Designing a nanobody against a ribonuclease P protein

The target is the protein component of ribonuclease P from Microbulbifer, or possibly one domain of it.

Target sequence: MNTGQDRPDQSFGKTRRLLTADAFNAVFSEPQIKSAHPQAVLLARPSNQPCSRMGLVVAKKKIRLACDRNRFKRIAREAFRCHFAVHLPVDVVVIARPGAGEMDTAALHKMFGKLWRKLQKRVEQHLREAGAS

Starting nanobody: EVQLQASGGGLVQAGGSLRLSCAASGSTDGILAMAWYRQSPGKERELVAKSLTTLTISADSVKGRFTISNDAAKNTVDLQMNSLKPEDTAVYYCNAMEVRFYGDDEIIRWVWGQGTQVTVSS

In silico complex, binder last:
């Protein structure tokens, strides 16, 4: 749990989000860590930020209906908050793939739970190896 | 399994325009991003512009002059090049970033198209 000024609210939510094209491109150019499922891909790159941040790429081509895109985004963010450590200095991009819009809420929670936990293990290993060298 | 076909290069006078087009075929549902790079003689290949499905990114040297656009339904990405300068002379390469799955694992890889020559004469 974060202490002091690090309480969940709108301003902390924005500091946990990738907001610029340059931040997204940094992850896409060198995705050093990844976690994938047929309906979603997580790409990650170490950052100089004090906490982990996430961004979302949810194209209309991949999920046609706006309500389904919003549901996907909400569940991805909820799972990030629940399953991924705040203190890891990494930027993550979540990419929707075909078929994600047809998944119900329970399936999305199960998928993202697995994806975020797998990503965290891989990030932690990556950071240990980078610190050891 | 993804194949990229680039077209539209050629010779043009300074100040002119060209439109490059790149079409992806094969198993295209794994494509995460598409981009244009260029390589001038004696230099390393450099990013010109990249299309993420909701965002585009351009190199500073071409901002305001080059525009990348995509047609998600056709899996194409075009580079409109205006106000061309002799310094834009290069071989231009289309590129796609692709995810592939096998079992419980995955590969991220980059697929390159054939280069197309753009020559800008003074």
């Amino acid at each position: 749990m974060n202490t002091g000024q690090d309480r969940p609210d709108q301003s902390f939510g924005k500091t946990r989000r990738l907001l610029t094209a340059d931040a997204f491109n940094a992850v896409f150019s060198e995705p050093q860590i990844k976690s994938a499922h047929p309906q979603a891909v997580l790409l990650a790159r170490p950052s100089n930020q004090p906490c982990s941040r996430m961004g979302l790429v949810v194209a209309k081509k991949k999920i046609r209906l706006a309500c389904d895109r919003n549901r996907f985004k909400r569940i991805a963010r909820e799972a990030f908050r629940c399953h991924f450590a705040v203190h890891l200095p990494v930027d993550v991009v979540v990419i929707a793939r075909p078929g994600a819009g047809e998944m119900d809420t329970a399936a999305l929670h199960k998928m993202f739970g697995k994806l975020w936990r797998k990503l965290q293990k891989r990030v932690e290993q990556h950071l240990r190896e980078a610190g050891a060298s | 399994e993804v194949q990229l076909q680039a077209s539209g290069g050629g010779l043009v006078q300074a100040g002119g325009s060209l439109r490059l087009s790149c079409a992806a075929s094969g198993s295209t549902d794994g494509i995460l991003a598409m981009a244009w790079y260029r390589q001038s003689p004696g230099k390393e290949r450099e990013l010109v512009a990249k299309s993420l499905t909701t965002l585009t990114i351009s190199a500073d040297s071409v901002k305001g002059r080059f525009t990348i656009s995509n047609d998600a339904a056709k899996n194409t990405v075009d580079l409109q090049m205006n106000s061309l300068k002799p310094e834009d002379t290069a071989v231009y390469y289309c590129n796609a970033m692709e995810v592939r799955f096998y079992g419980d694992d995955e590969i991220i890889r980059w697929v390159w198209g054939q280069g197309t020559q753009v020559t800008v004469s003074s």

The target's site spans a helix bearing A21, F24, N25, F28 and S29, strands bearing K34, A36, V41, L43, V57 and I95, loops bearing P31, K60, K61 and R97, and a helical stretch with K118 and R122. Numbering runs sequentially along each chain, with no antibody scheme.

None of these binders has been made or tested; all structures and binding effects are predictions. Each candidate is built from, and compared with, the best design so far, called the working design.

1. Can I order L55→N with I108→D without worrying about losing binding? No, predicted binding drops. In the starting design, L55 in CDR2 rests on target A21 and F24, and I108 in CDR3 on target K34 and L43. The candidate has no reliable pose. Both replacements put polar groups against carbon-rich surfaces, a plausible cost, though their effects cannot be separated.

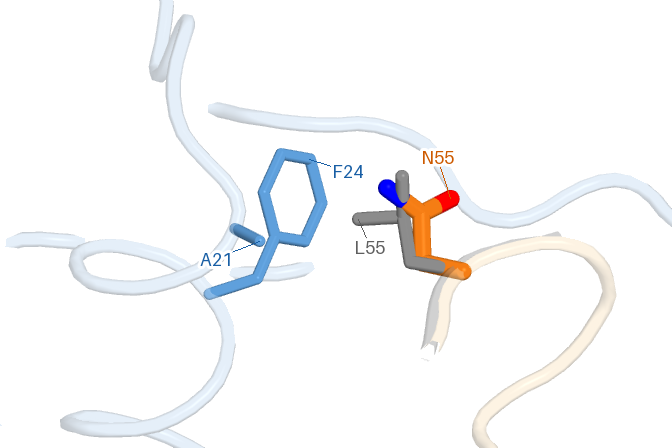
L55→N near target A21 and F24, with the candidate laid onto the earlier pose; close-ups show old side chains gray, new ones orange and target residues blue. Each close-up shows one of several predicted models, with close polar atoms joined by dashes; the discussion ignores those that don't recur across predictions.

2. Does L52→R with L55→V leave affinity intact? No, predicted affinity falls. These CDR2 leucines cover the target helix, L52 at F28 and L55 at A21 and F24. The candidate's placement is uncertain. Arginine brings positive charge toward an already basic target, and valine shortens the reach to the helix; either could be responsible.

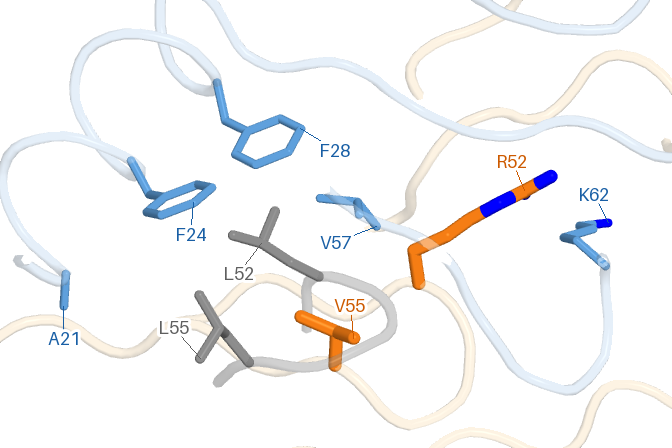
L52→R and L55→V with target A21, F24, F28, V57 and K62.

3. Is the F101→W candidate worse at binding than the working design? Yes, it is predicted to be worse. F101 in CDR3 nestles among target A36, H37, P38 and R97, whereas the tryptophan version finds no dependable pose. As the only replacement, it accounts for the drop, perhaps because its larger ring is awkward to accommodate.

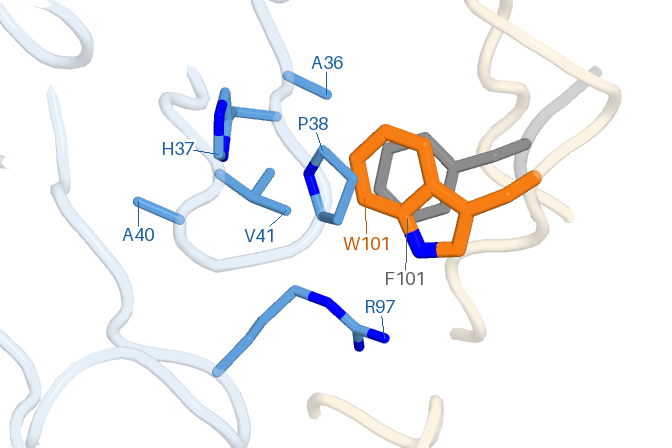
F101→W with target A36, H37, P38, V41 and R97.

4. Briefly, what do L32→F and F101→T do to binding? They impair it in the prediction. L32 in CDR1 lies against target I95, and F101 against target A36, H37, P38 and R97. No clear binding arrangement emerges afterward. Phenylalanine may crowd the first spot, or small, polar threonine may cover too little of the second.

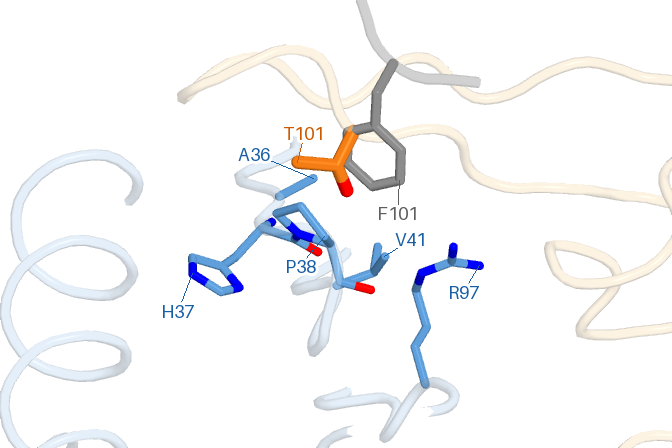
F101→T near target A36, H37, P38 and R97, with the candidate laid onto the earlier pose.

5. Would you rate T54→D with I108→L as positive, negative or null for affinity? Positive, according to the prediction. L108 keeps isoleucine's contacts with target K34 and L43 and also reaches P31, suggesting that its different branching fits better. In CDR2, T54 grazes target V57 and D54 grazes V58. The acid may suit the lysines of the adjoining target loop, but neither replacement can take sole credit. Both enter the working design.

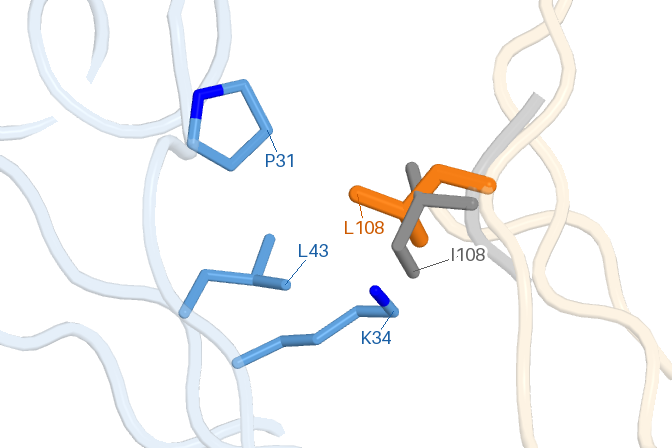
I108→L with target P31, K34 and L43.

6. Can I order D54→L without risking binding? No, binding is expected to drop sharply. D54 only brushes target V58, yet with leucine the nanobody has no convincing pose. So light a contact does not explain the loss. Since threonine and aspartate both permit a pose, this position may need a small polar side chain.

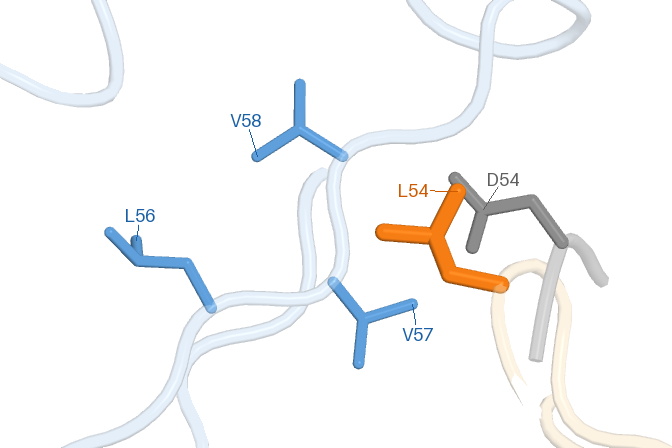
D54→L with target L56, V57 and V58.

7. Does affinity survive K50→W with L52→I? No, computed affinity declines. In CDR2, K50 hydrogen-bonds to target N25 and S29, while L52 leans on target F28. The candidate cannot be placed reliably. Exchanging a flexible hydrogen-bond donor for a bulky ring is the more drastic change and the likelier cause, although it is not tried alone.

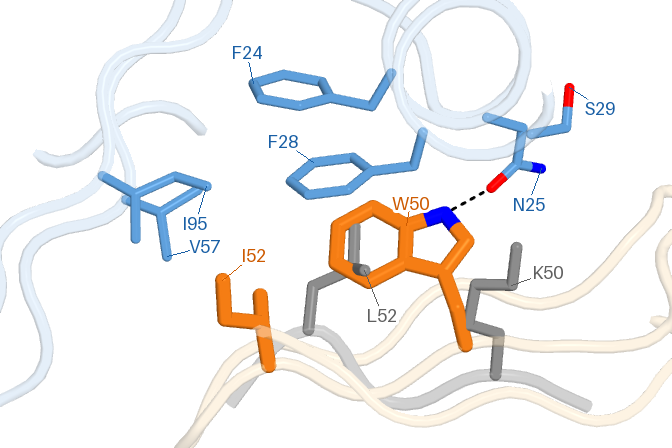
K50→W and L52→I with target F24, N25, F28, S29, V57 and I95.

8. Does the candidate with V99→N and L108→M bind worse than the working design? Yes, far worse in the prediction. Within CDR3, V99 touches target V41 and R97, and L108 fits against target P31, K34 and L43. With the replacements, the pose is unresolved. Asparagine is a polar partner for nonpolar V41, and flexible methionine may fit less snugly than leucine; either may contribute.

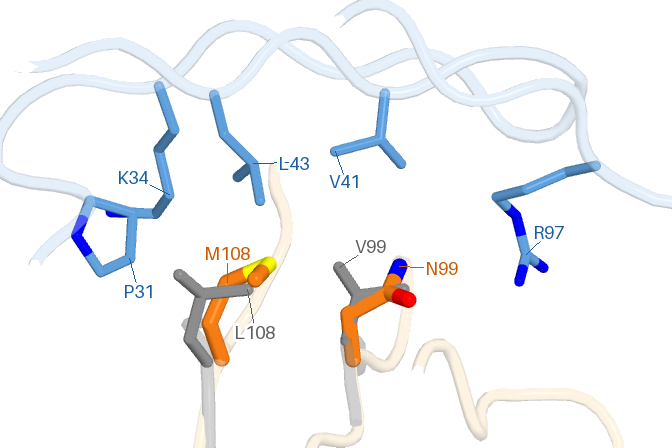
V99→N and L108→M near target P31, K34, V41, L43 and R97, with the candidate laid onto the earlier pose.

9. In short, how does G30→V affect binding? It impairs predicted binding. G30 in CDR1 skims target R97, while valine makes no lasting contact. Elsewhere, binder A33 leaves target F28, and binder K50 trades its hydrogen bonds to target N25 and S29 for one to the F28 backbone. Binder L52 and T53 pick up target I95 and K62, respectively. Valine apparently shifts the interface while offering nothing itself.

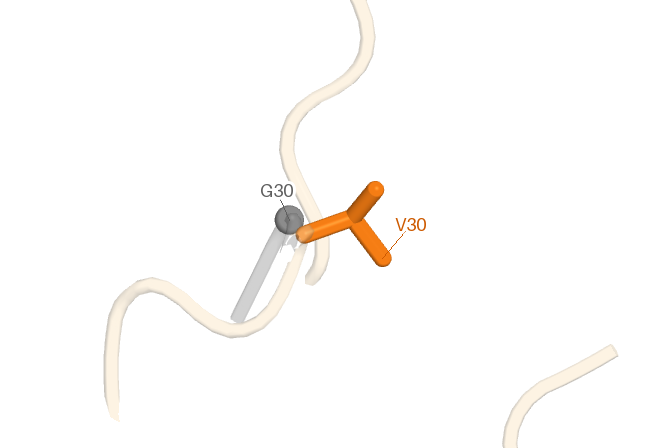
G30→V, with the old binder laid onto the new pose and no target residue close enough to draw.

10. Is G30→N positive, negative or null for affinity? Positive, the prediction says. Where glycine merely grazes target R97, asparagine hydrogen-bonds to it. Binder F101 also gains packing on that arginine, and binder D104 forms a backbone hydrogen bond to target K118. The contrast with valine suggests that this position rewards a hydrogen-bond acceptor rather than bulk alone. N30 joins the working design.

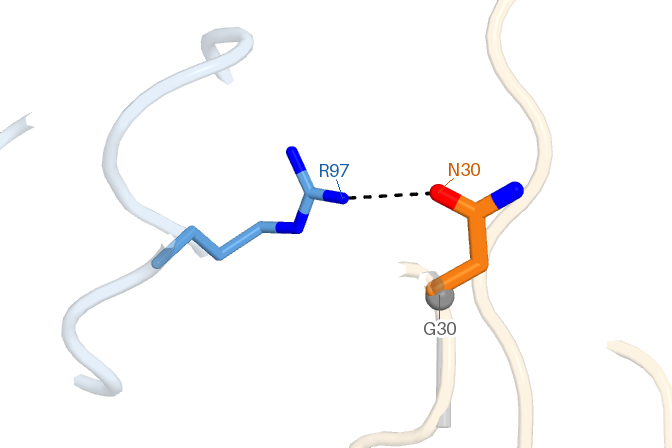
G30→N with target R97.

11. Can I order I57→H with F101→W and count on keeping binding? No, predicted binding falls steeply. I57 in CDR2 covers target A21 and N25; histidine keeps only N25. W101 retains phenylalanine's partners, target A36, H37, P38 and R97. Binder E106 gains hydrogen bonds with target K34 and A36, but binder K50 loses its bond to target S29, and binder D104 its bond to target K118. Weaker coverage of the helix may matter, though tryptophan is also unfavorable alone in candidate 3.

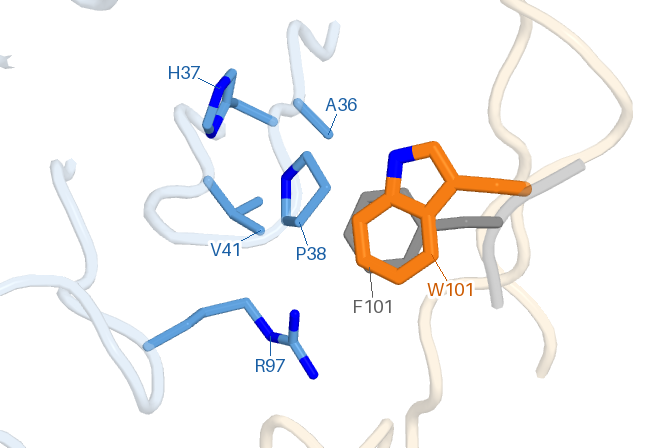
F101→W with target A36, H37, P38, V41 and R97.

12. Do I57→L and E106→Q leave affinity intact? No, modelled affinity drops a long way. I57 sits on target A21 and N25. E106 in CDR3 lies along target K34, S35 and A36 and forms salt bridges with K118 and R122. The candidate yields no trustworthy pose. Neutral glutamine cannot form those bridges, a likely reason, though the change of shape at 57 may also cost something.

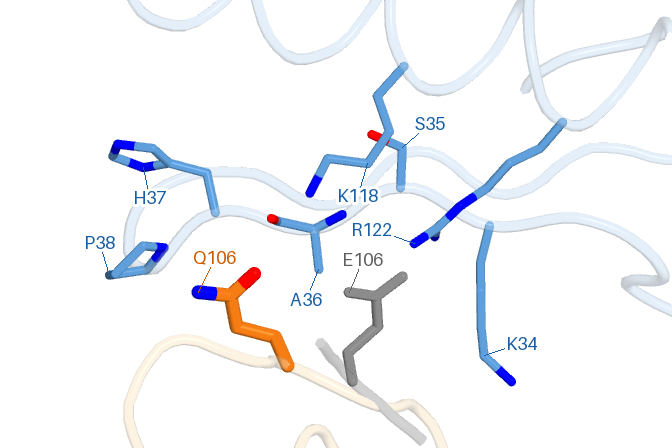
E106→Q with target K34, S35, A36, H37, P38, K118 and R122.

13. Is the candidate with V99→I and F101→I a worse binder than the working design? No, it is predicted to be better. V99 by now only brushes target V41 and R97, while the longer isoleucine settles onto V41. I101 keeps target A36 and R97 but gives up H37 and P38. Firmer packing at 99 may drive the gain, though the pair is only tried together; an aromatic ring at 101 is evidently dispensable here. Both replacements carry forward.

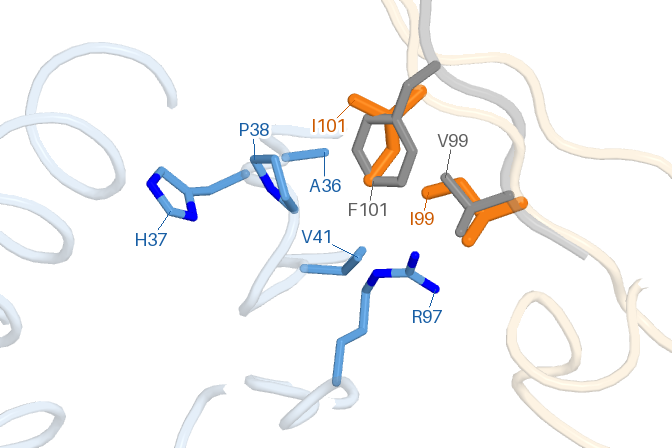
V99→I and F101→I with target A36, H37, P38, V41 and R97.

14. Briefly, what do L52→I and T53→G mean for binding? They improve it in the prediction. L52 contacts target F24 and F28, whereas I52 contacts F28 and V57. T53 presses on target A59, while glycine only skims V57 and A59. Binder D54 now takes up A59 and hydrogen-bonds to the target's K60 backbone, perhaps because glycine lets CDR2 bend closer. The result also strengthens the suspicion against W50 in candidate 7. Both replacements stay.

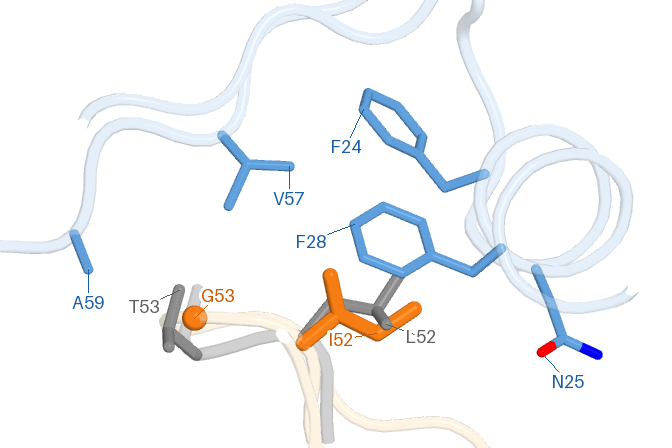
L52→I and T53→G with target F24, N25, F28, V57 and A59.

15. Would you call L32→I with L55→A positive, negative or null for affinity? Negative, as computed. I32 keeps leucine's contact with target I95 and adds F28, but A55 loses the hold on target A21 and F24. Binder I31 gains a backbone hydrogen bond to target K62, while binder D29, K50 and E106 lose links to target R97, S29 and S35, respectively. Alanine is probably too short to reach the helix, although its effect is not isolated.

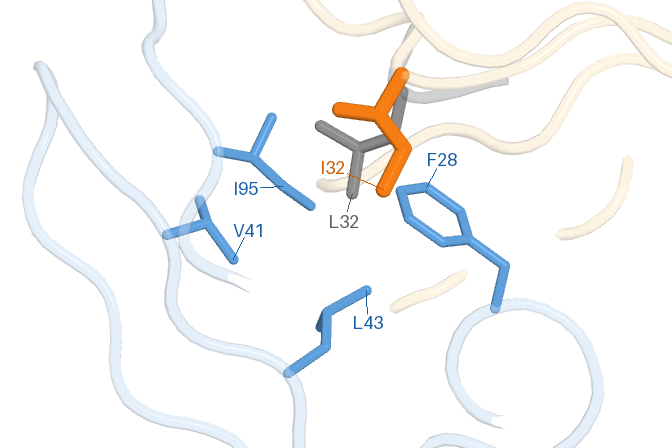
L32→I with target F28, V41, L43 and I95.

Candidate 14 is the best design overall, with a confidently modelled interface and far better predicted binding than the start. It carries G30→N, L52→I, T53→G, T54→D, V99→I, F101→I and I108→L.

Final nanobody: EVQLQASGGGLVQAGGSLRLSCAASGSTDNILAMAWYRQSPGKERELVAKSIGDLTISADSVKGRFTISNDAAKNTVDLQMNSLKPEDTAVYYCNAMEIRIYGDDEILRWVWGQGTQVTVSS

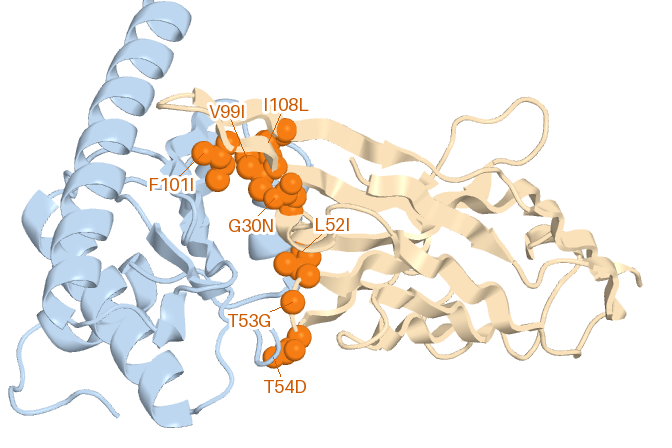
The final complex, with the target pale blue, the binder pale orange and side chains that differ from the start as orange spheres.

Against this target, the predictions favor nonpolar packing bordered by specific polar contacts. Binder A33, I52, L55, I57 and M97 cover the target helix from A21 to F28. Binder L32 meets target I95, while binder I99, I101 and L108 meet target V41, A36 and the P31, K34, L43 patch, respectively. Medium-sized aliphatic side chains suit most of these positions.

The favored polar partners are binder N30 for target R97, K50 for target N25 and S29, D54 for the target K60 backbone, and E106 for target K118 and R122. Glycine at 53 accompanies the closer fit of D54, and framework A72 and N75 hold target K61.

The predictions argue most directly against valine at binder position 30, leucine at 54 and tryptophan at 101. With less certainty, since these replacements come in pairs, they discourage shortening L55, replacing K50 or I57, neutralizing E106, and putting polar or charged side chains at 52, 55, 99, 101 or 108.